# Mutating a nanobody against RimM

The target was ribosome maturation factor RimM from Clostridium sp.

Target sequence: MKLIYLGKITSTHGIKGELKIHSNFEYKIQAFRVGNHLTINNVDYTIKSYRRHKDFDMVTLNDYKDINEVQFLLKQKVYIKEEELNLENDEVLDEDLLNYKVIINNDIGFIKEVFFASLTNKVLRINIDNKEILVPYQKEFITNIDKLNQMIYIKVIDGMIL

Starting nanobody, numbered sequentially like the target: DVQLVESGGGLVQPGGSLRLSCAASGDIFGIIDMGWYRQAPGKQRELVATITSSGSTNYADSVKGRFTISRDNAKNTVYLQMNSLRPEDTAVYYCNALKKIGPNYAEQYWGQGTLVTVSS

This is the structural model for those sequences.
């Protein structure tokens, strides 16, 4: 069974059992949907509420309503079952994109790297015909994603090819 | 692939002791956590104890002070010392290993289980 690592419970917030999670996961809304299960030490806990607070993802689990009921969860790693993530057809984990073929104007390439040029600018570094191009990960340039065949279709404009 | 083989189960009287062993073999690089879980008849599988590769441990409240998990990294083996056994400890005990296989991916491996029966 595959699990997807979401982060770590760092502390509690308040006295009513809200937990702070430090997470770098890229699809937080999809992972932390109310009703999804977080897997902690191979035990599933139902998410009852979710909100963001500064750099933390805040959850309440099960019917816990008191800080004393959740102390045993502190410092524990948090996972979700892969099948529960339910990503949309155009949503792919960055590490999975590295397994995709890139189709650009009938040419075939591969993704060498996924990185952020700024806080909001995800960029694909693509190798094609022994050349390297940088393509912003935006719907303007990403015309189609075929998850079944692991293909990503990209429309480039002048100045992107190196 | 990782294979987990448990041993050390059996029949014991209340108040007795048993030591379970779980040996990991195969592609063991990347194993981060190992642990013991148990399933009594008609119940869901539950946590007993876990240990990280650095030796940090976690125990279910029902076994604290009676059970001790330990790990021999050279043998890739995890142990569960079970003392002061009670009839409610009767269950099939399963070994689990969690292997990191990518930045966001982990994979679980389970042993076949070993039966522990505590009865007078």
């Amino acid at each position: 069974m595959k699990l997807i690592y979401l982060g770590k419970i760092t502390s509690t917030h308040g006295i009513k059992g809200e937990l702070k999670i430090h997470s770098n996961f890229e699809y937080k809304i999809q992972a932390f949907r109310v009703g999804n299960h977080l897997t902690i030490n191979n035990v599933d806990y139902t998410i009852k509420s979710y909100r963001r607070h500064k750099d933390f993802d805040m959850v309440t689990l099960n019917d816990y309503k008191d800080i004393n009921e959740v102390q045993f969860l502190l410092k524990q790693k948090v996972y979700i079952k892969e099948e529960e993530l339910n990503l949309e057809n155009d949503e792919v984990l960055d590490e999975d994109l590295l397994n995709y073929k890139v189709i650009i104007n009938n040419d075939i390439g591969f993704i060498k790297e996924v990185f952020f040029a700024s806080l909001t600018n995800k960029v694909l570094r693509i190798n094609i015909d022994n050349k390297e191009i940088l393509v912003p990960y935006q719907k303007e340039f990403i015309t189609n994603i075929d998850k079944l065949n692991q293909m990503i279709y990209i429309k480039v404009i002048d100045g992107m090819i190196l | 692939d990782v294979q987990l083989v448990e041993s050390g189960g059996g029949l014991v009287q209340p108040g007795g002791s048993l030591r379970l062993s779980c040996a990991a073999s195969g592609d063991i690089f990347g194993i981060i956590d190992m642990g013991w879980y148990r399933q009594a008849p008609g119940k869901q599988r539950e946590l007993v104890a876990t240990i990280t590769s650095s030796g940090s441990t976690n125990y279910a409240d029902s076994v604290k002070g009676r059970f001790t998990i330990s790990r021999d990294n050279a043998k890739n083996t995890v142990y569960l010392q079970m003392n002061s056994l009670r009839p409610e400890d009767t269950a099939v005990y399963y070994c689990n290993a969690l292997k990191k296989i990518g930045p966001n991916y982990a994979e679980q491996y389970w042993g076949q289980g070993t039966l522990v029966t505590v009865s007078s």

Every structure here was predicted, and every change in binding was a computer model's judgment rather than a measurement.

## Val58 and Arg105

We begin with valine in place of the nanobody's Asn58, in CDR2, and arginine in place of Tyr105, in CDR3. Asn58 had only grazed the target, whereas Tyr105 had rested against the target's Ile4, Leu93, Glu95 and Asp96, hydrogen-bonding to the last.

The modelled interaction got stronger, and this candidate became the working design. Arg105 formed salt bridges with the target's Glu82, Glu95 and Asp96, although the binder's Asp33 lost its bridge to target Lys77. Val58 made no lasting contact. Positive charge probably suited this acidic patch, but the mutations were not tested separately.

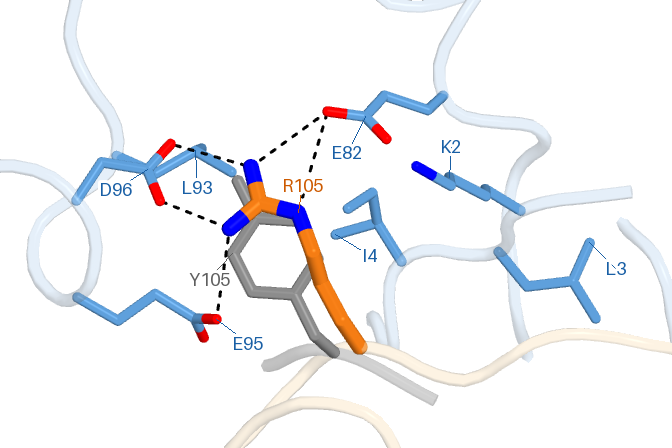
Arginine (orange) in place of Tyr105 (gray), with target residues in blue, including Glu82, Glu95 and Asp96. Dashes in these pictures mark polar contacts in a single prediction; some don't hold up in repeat predictions, and the text doesn't count them.

## Asp53

Next came aspartate in place of Ser53, a CDR2 residue with no consistent hold on the target.

The ranking hardly moved, and the working design kept its serine. Aspartate found no partner either, which presumably explains the indifference.

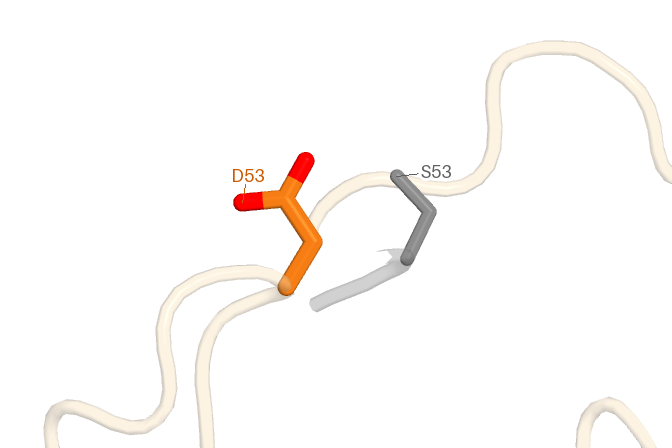
Aspartate in place of Ser53, with no target residue near enough to draw.

## Arg102 and Met108

In CDR3, one candidate had arginine in place of Gly102 and methionine in place of Gln108. Gly102 had brushed the target's Glu95. Gln108 had paired its backbone with target Met1, leaned on Met1, Leu3 and Asn42, and hydrogen-bonded to Asn42.

It ranked lower and was dropped. Arg102 gained a salt bridge to target Asp96, but Met108 lost the Asn42 hydrogen bond, and the binder's Ile101 left target Lys2. Those losses may have outweighed the new bridge.

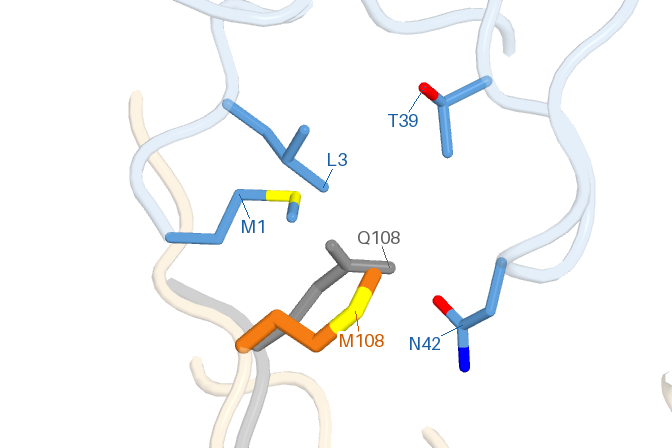
Methionine in place of Gln108, beside the target's Met1, Leu3 and Asn42.

## Asp96 and Arg104

Elsewhere in CDR3 came aspartate in place of Asn96 and arginine in place of Asn104. Asn96 had hydrogen-bonded to the target's Asn42, and Asn104 to the target's Glu95 and Tyr5 backbone.

Together they strengthened the modelled interaction, and both joined the working design. Arg104 kept the backbone bonds, lay against the target's Ile4, Asn24 and Phe25, hydrogen-bonded to Asn24 and formed a salt bridge with Glu26. The binder's Asp96 only skimmed target Asn42, while its Asp33 regained target Lys77. Arginine's reach and charge offered the likeliest explanation, though aspartate may have contributed.

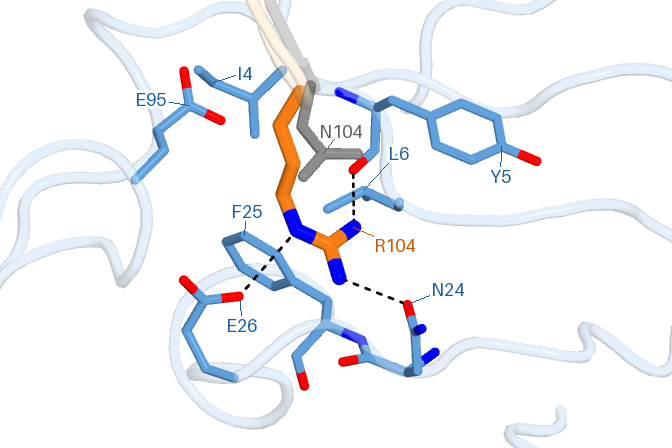
Arginine in place of Asn104, among the target's Tyr5, Asn24, Phe25, Glu26 and Glu95.

## Asn103 and Asp107

Then came asparagine in place of Pro103 and aspartate in place of Glu107, both in CDR3. Pro103 had sat against the target's Glu95, and Glu107 against its Lys2.

The candidate ranked far lower and was discarded. It could not be reliably placed on the target, leaving no contacts to interpret. Losing proline's rigidity might have loosened the loop, or the shorter acid might have fitted poorly.

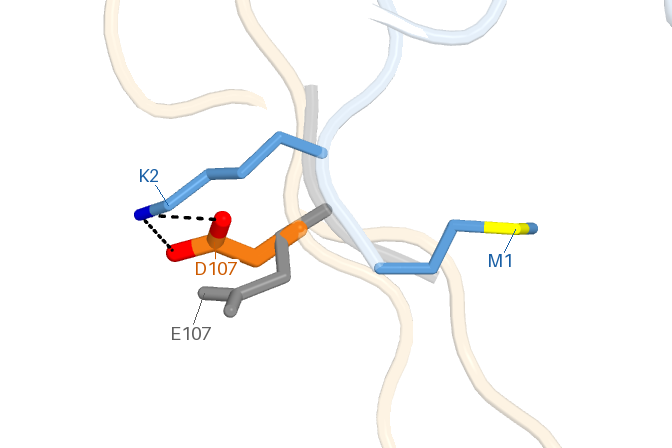
Aspartate in place of Glu107, near the target's Met1 and Lys2.

## Thr102

Now consider threonine in place of Gly102 on its own. This CDR3 glycine had made only glancing contact with the target's Glu95.

Here the modelled interaction grew stronger, and threonine entered the working design. Thr102 hydrogen-bonded to target Glu95, and the binder's Ala106 settled against target Tyr79, while binder residues 101, 103 and 105 shed some packing. The gain belonged to this mutation, plausibly through the new bond and a less flexible backbone.

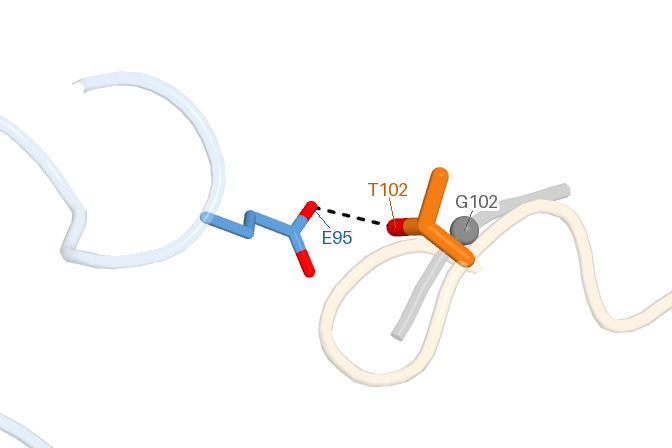
Threonine in place of Gly102, beside the target's Glu95.

## Val103 and Ile105

Another CDR3 candidate carried valine in place of Pro103 and isoleucine in place of Arg105. The proline had by now only skirted the target's Tyr5 and Glu95, while the arginine had bridged to its Glu82, Glu95 and Asp96.

The ranking fell sharply, so the working design stood. No trustworthy arrangement emerged. Isoleucine could offer those acids neither charge nor hydrogen bonds, though removing proline may also have mattered.

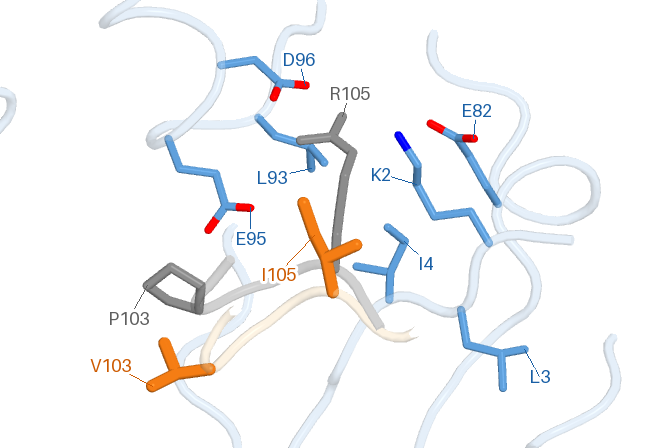
Isoleucine in place of Arg105 and valine in place of Pro103, near the target's Glu82, Glu95 and Asp96.

## Ser102 and Leu104

The same loop received serine in place of Thr102 and leucine in place of Arg104. Thr102 had bonded to the target's Glu95, and Arg104 to its Tyr5, Asn24, Glu26 and Glu95.

The modelled interaction became much weaker, and neither mutation was kept. The binder's position was uncertain. Since serine retained a hydroxyl, suspicion fell more on leucine, whose side chain could not make polar bonds.

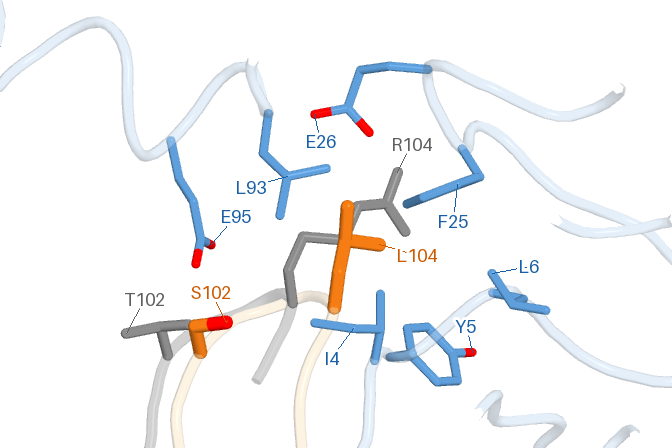
Leucine in place of Arg104 and serine in place of Thr102, overlaid on the earlier pose near the target's Tyr5, Glu26 and Glu95.

## Ala58 and Glu98

Next were alanine in place of Val58 in CDR2 and glutamate in place of Leu98 in CDR3. Val58 had grazed the target's Asn41 and Gln76, and Leu98 had rested on its Tyr79.

This pair ranked lower and was set aside. Ala58 made no stable contact, yet Glu98 stayed against target Tyr79, hydrogen-bonded to it and bridged to Lys77. The contacts did not explain the decline. Perhaps stripping water from glutamate cost more than its bonds repaid.

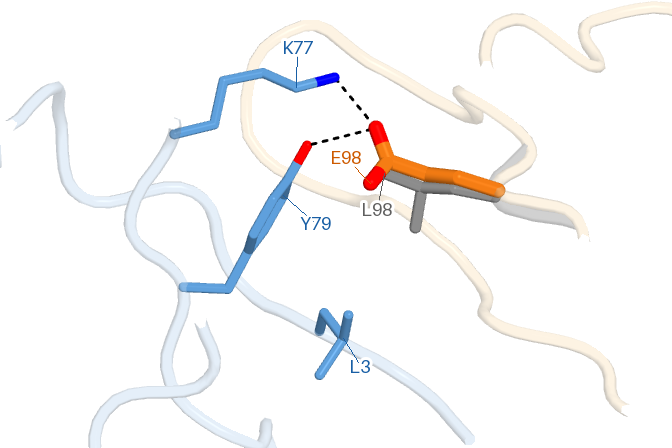
Glutamate in place of Leu98, with the target's Leu3, Lys77 and Tyr79.

## Asn104 and Ile105

One candidate combined asparagine in place of Arg104 with isoleucine in place of Arg105. Between them, these CDR3 arginines had engaged the target's Glu26, Glu82, Glu95 and Asp96.

It ranked far below the working design, which stayed unchanged. No credible complex was predicted. Asparagine had been tolerated at 104 earlier, so isoleucine, or losing both charges together, seemed the likelier cause.

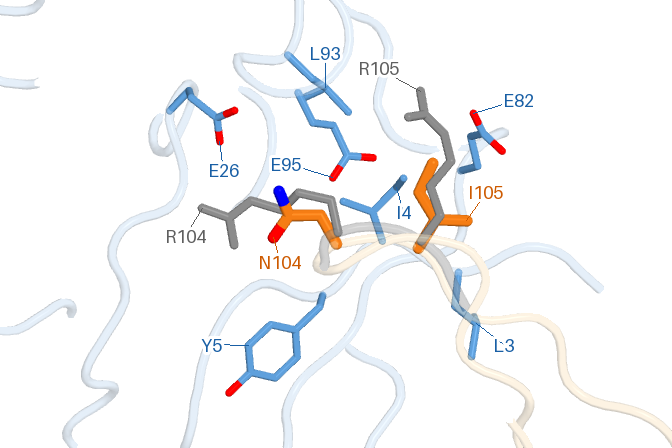
Asparagine in place of Arg104 and isoleucine in place of Arg105, overlaid on the earlier pose near the target's Glu26, Glu82 and Glu95.

## Ala32

Over in CDR1 came alanine in place of Ile32, which had lightly touched the target's Lys77 and Tyr79.

The modelled interaction was essentially unchanged, and isoleucine stayed. Ala32 had no regular partner, and the binder's Ala106 slipped off target Tyr79. Apparently these contacts contributed little.

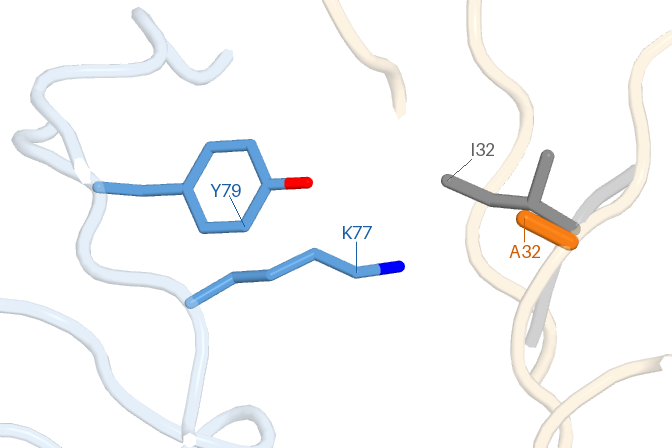
Alanine in place of Ile32, near the target's Lys77 and Tyr79.

## Gly104 and Tyr105

Back in CDR3, we had glycine in place of Arg104 and tyrosine in place of Arg105. The first arginine had reached the target's Asn24, Phe25 and Glu26, and the second its Glu82, Glu95 and Asp96.

A steep drop in rank ruled this candidate out. It lacked a dependable placement. Tyrosine had served at 105 in the starting design, which pointed to flexible glycine or the combined loss of charge.

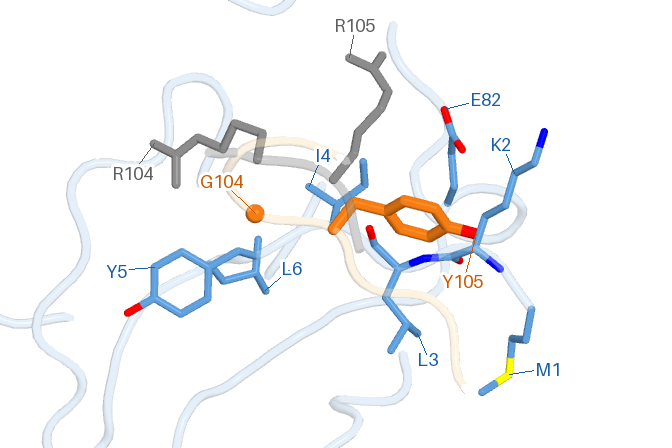
Glycine in place of Arg104 and tyrosine in place of Arg105, overlaid on the earlier pose near the target's Ile4, Tyr5 and Glu82.

## Asn58 and Tyr102

Then came asparagine in place of Val58 in CDR2 and tyrosine in place of Thr102 in CDR3. Valine had skimmed the target's Asn41 and Gln76, and threonine had hydrogen-bonded to its Glu95.

The modelled interaction weakened greatly, and the working design was retained. Asn58 sat much as valine had, but Tyr102 found no steady partner. The binder's Arg104 gained a bridge to target Glu95 while losing hydrogen bonds to Tyr5 and Asn24. The bulky ring may have disturbed the loop.

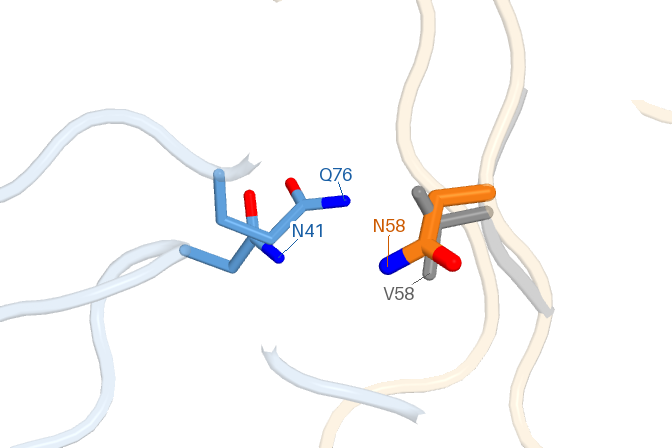
Asparagine in place of Val58, near the target's Asn41 and Gln76.

## Tyr33 and Ala58

Another pairing put tyrosine in place of Asp33 in CDR1 and alanine in place of Val58 in CDR2. Asp33 had formed a salt bridge with the target's Lys77, while Val58 had hardly touched the target.

The result ranked much lower and was not adopted. Its docking was unresolved. Earlier candidates had stayed docked with Ala58 or without that bridge, so tyrosine's bulk was a reasonable suspect.

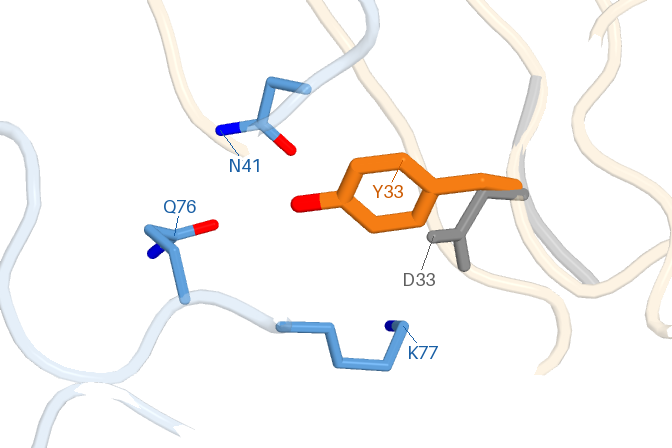
Tyrosine in place of Asp33, overlaid on the earlier pose near the target's Asn41, Gln76 and Lys77.

## Gln102 and Asn105

CDR3 also received glutamine in place of Thr102 and asparagine in place of Arg105. Both original residues had bonded to the target's Glu95, and the arginine also to its Glu82 and Asp96.

Again the modelled interaction was far weaker, and neither mutation survived. No convincing fit appeared. Asparagine was perhaps too short for the acidic patch, though glutamine's share remained unknown.

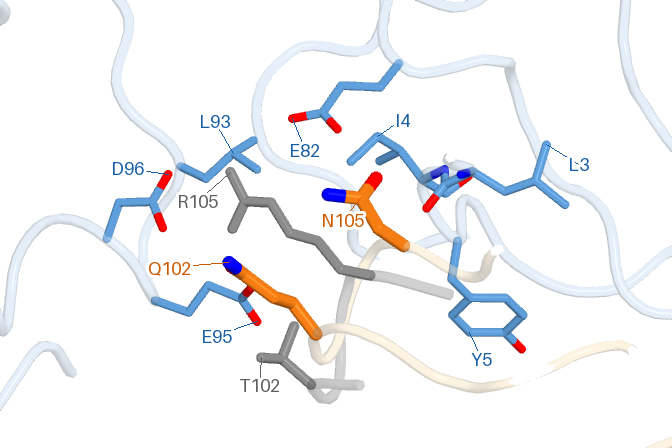
Asparagine in place of Arg105 and glutamine in place of Thr102, overlaid on the earlier pose near the target's Glu82, Glu95 and Asp96.

## Ala103 and Asn106

Consider alanine in place of Pro103 and asparagine in place of Ala106, both in CDR3. Pro103 had brushed the target's Tyr5 and Glu95. Ala106 had paired backbones with target Leu3 and nestled against Tyr79.

This candidate ranked far lower and was rejected. The nanobody docked differently, with neither new residue holding the target. A looser loop or crowding at 106 could have disrupted the backbone pairing.

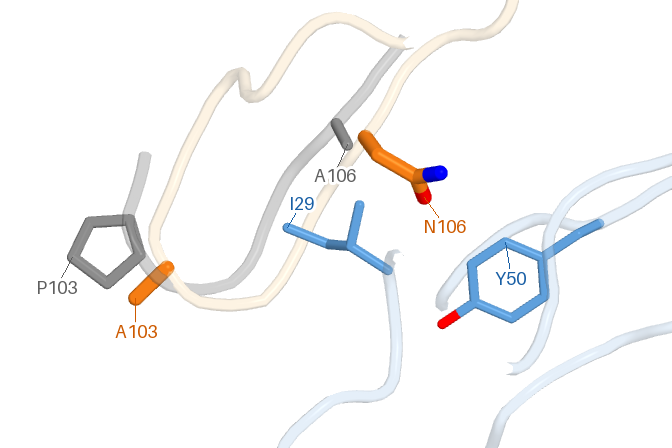
Asparagine in place of Ala106 and alanine in place of Pro103, with the earlier binder overlaid on the new pose near the target's Ile29 and Tyr50.

## What the predictions favored

The best design carried Val58, Asp96, Thr102, Arg104 and Arg105. It ranked far above the start, with a confidently predicted interface.

Final sequence: DVQLVESGGGLVQPGGSLRLSCAASGDIFGIIDMGWYRQAPGKQRELVATITSSGSTVYADSVKGRFTISRDNAKNTVYLQMNSLRPEDTAVYYCDALKKITPRRAEQYWGQGTLVTVSS

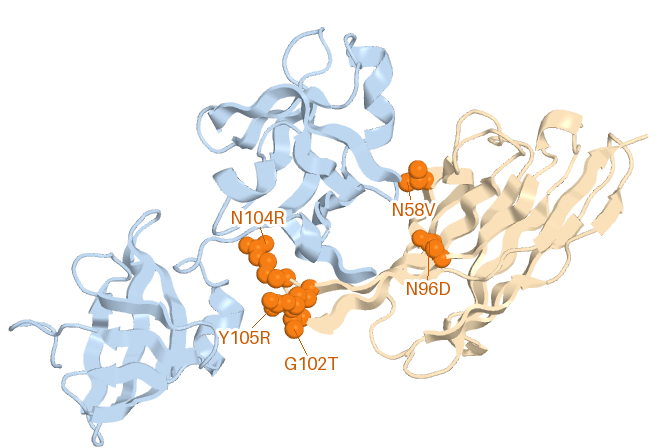
The final complex, with the target pale blue, the binder pale orange and the mutated side chains as orange spheres.

The predictions favored a CDR3 whose residues 104, 106 and 108 paired backbones with the target's Tyr5, Leu3 and Met1. They favored long, positive side chains at 104 and 105, facing the target's Glu26, Glu82, Glu95 and Asp96, and threonine at 102 to bond with Glu95.

Around that core, the binder's acidic Asp33 met target Lys77, and its hydrophobic Leu98 and small Ala106 met target Tyr79. Its polar Asp96 and Gln108 hydrogen-bonded to target Asn42, supported by framework Tyr37 and Trp110. The substitutions at binder positions 32 and 53 mattered little.

The predictions argued against replacing either arginine or Pro103, and against bulky rings at 33 or 102, although all those warnings came from paired mutations. They also showed that an added salt bridge did not guarantee a higher rank.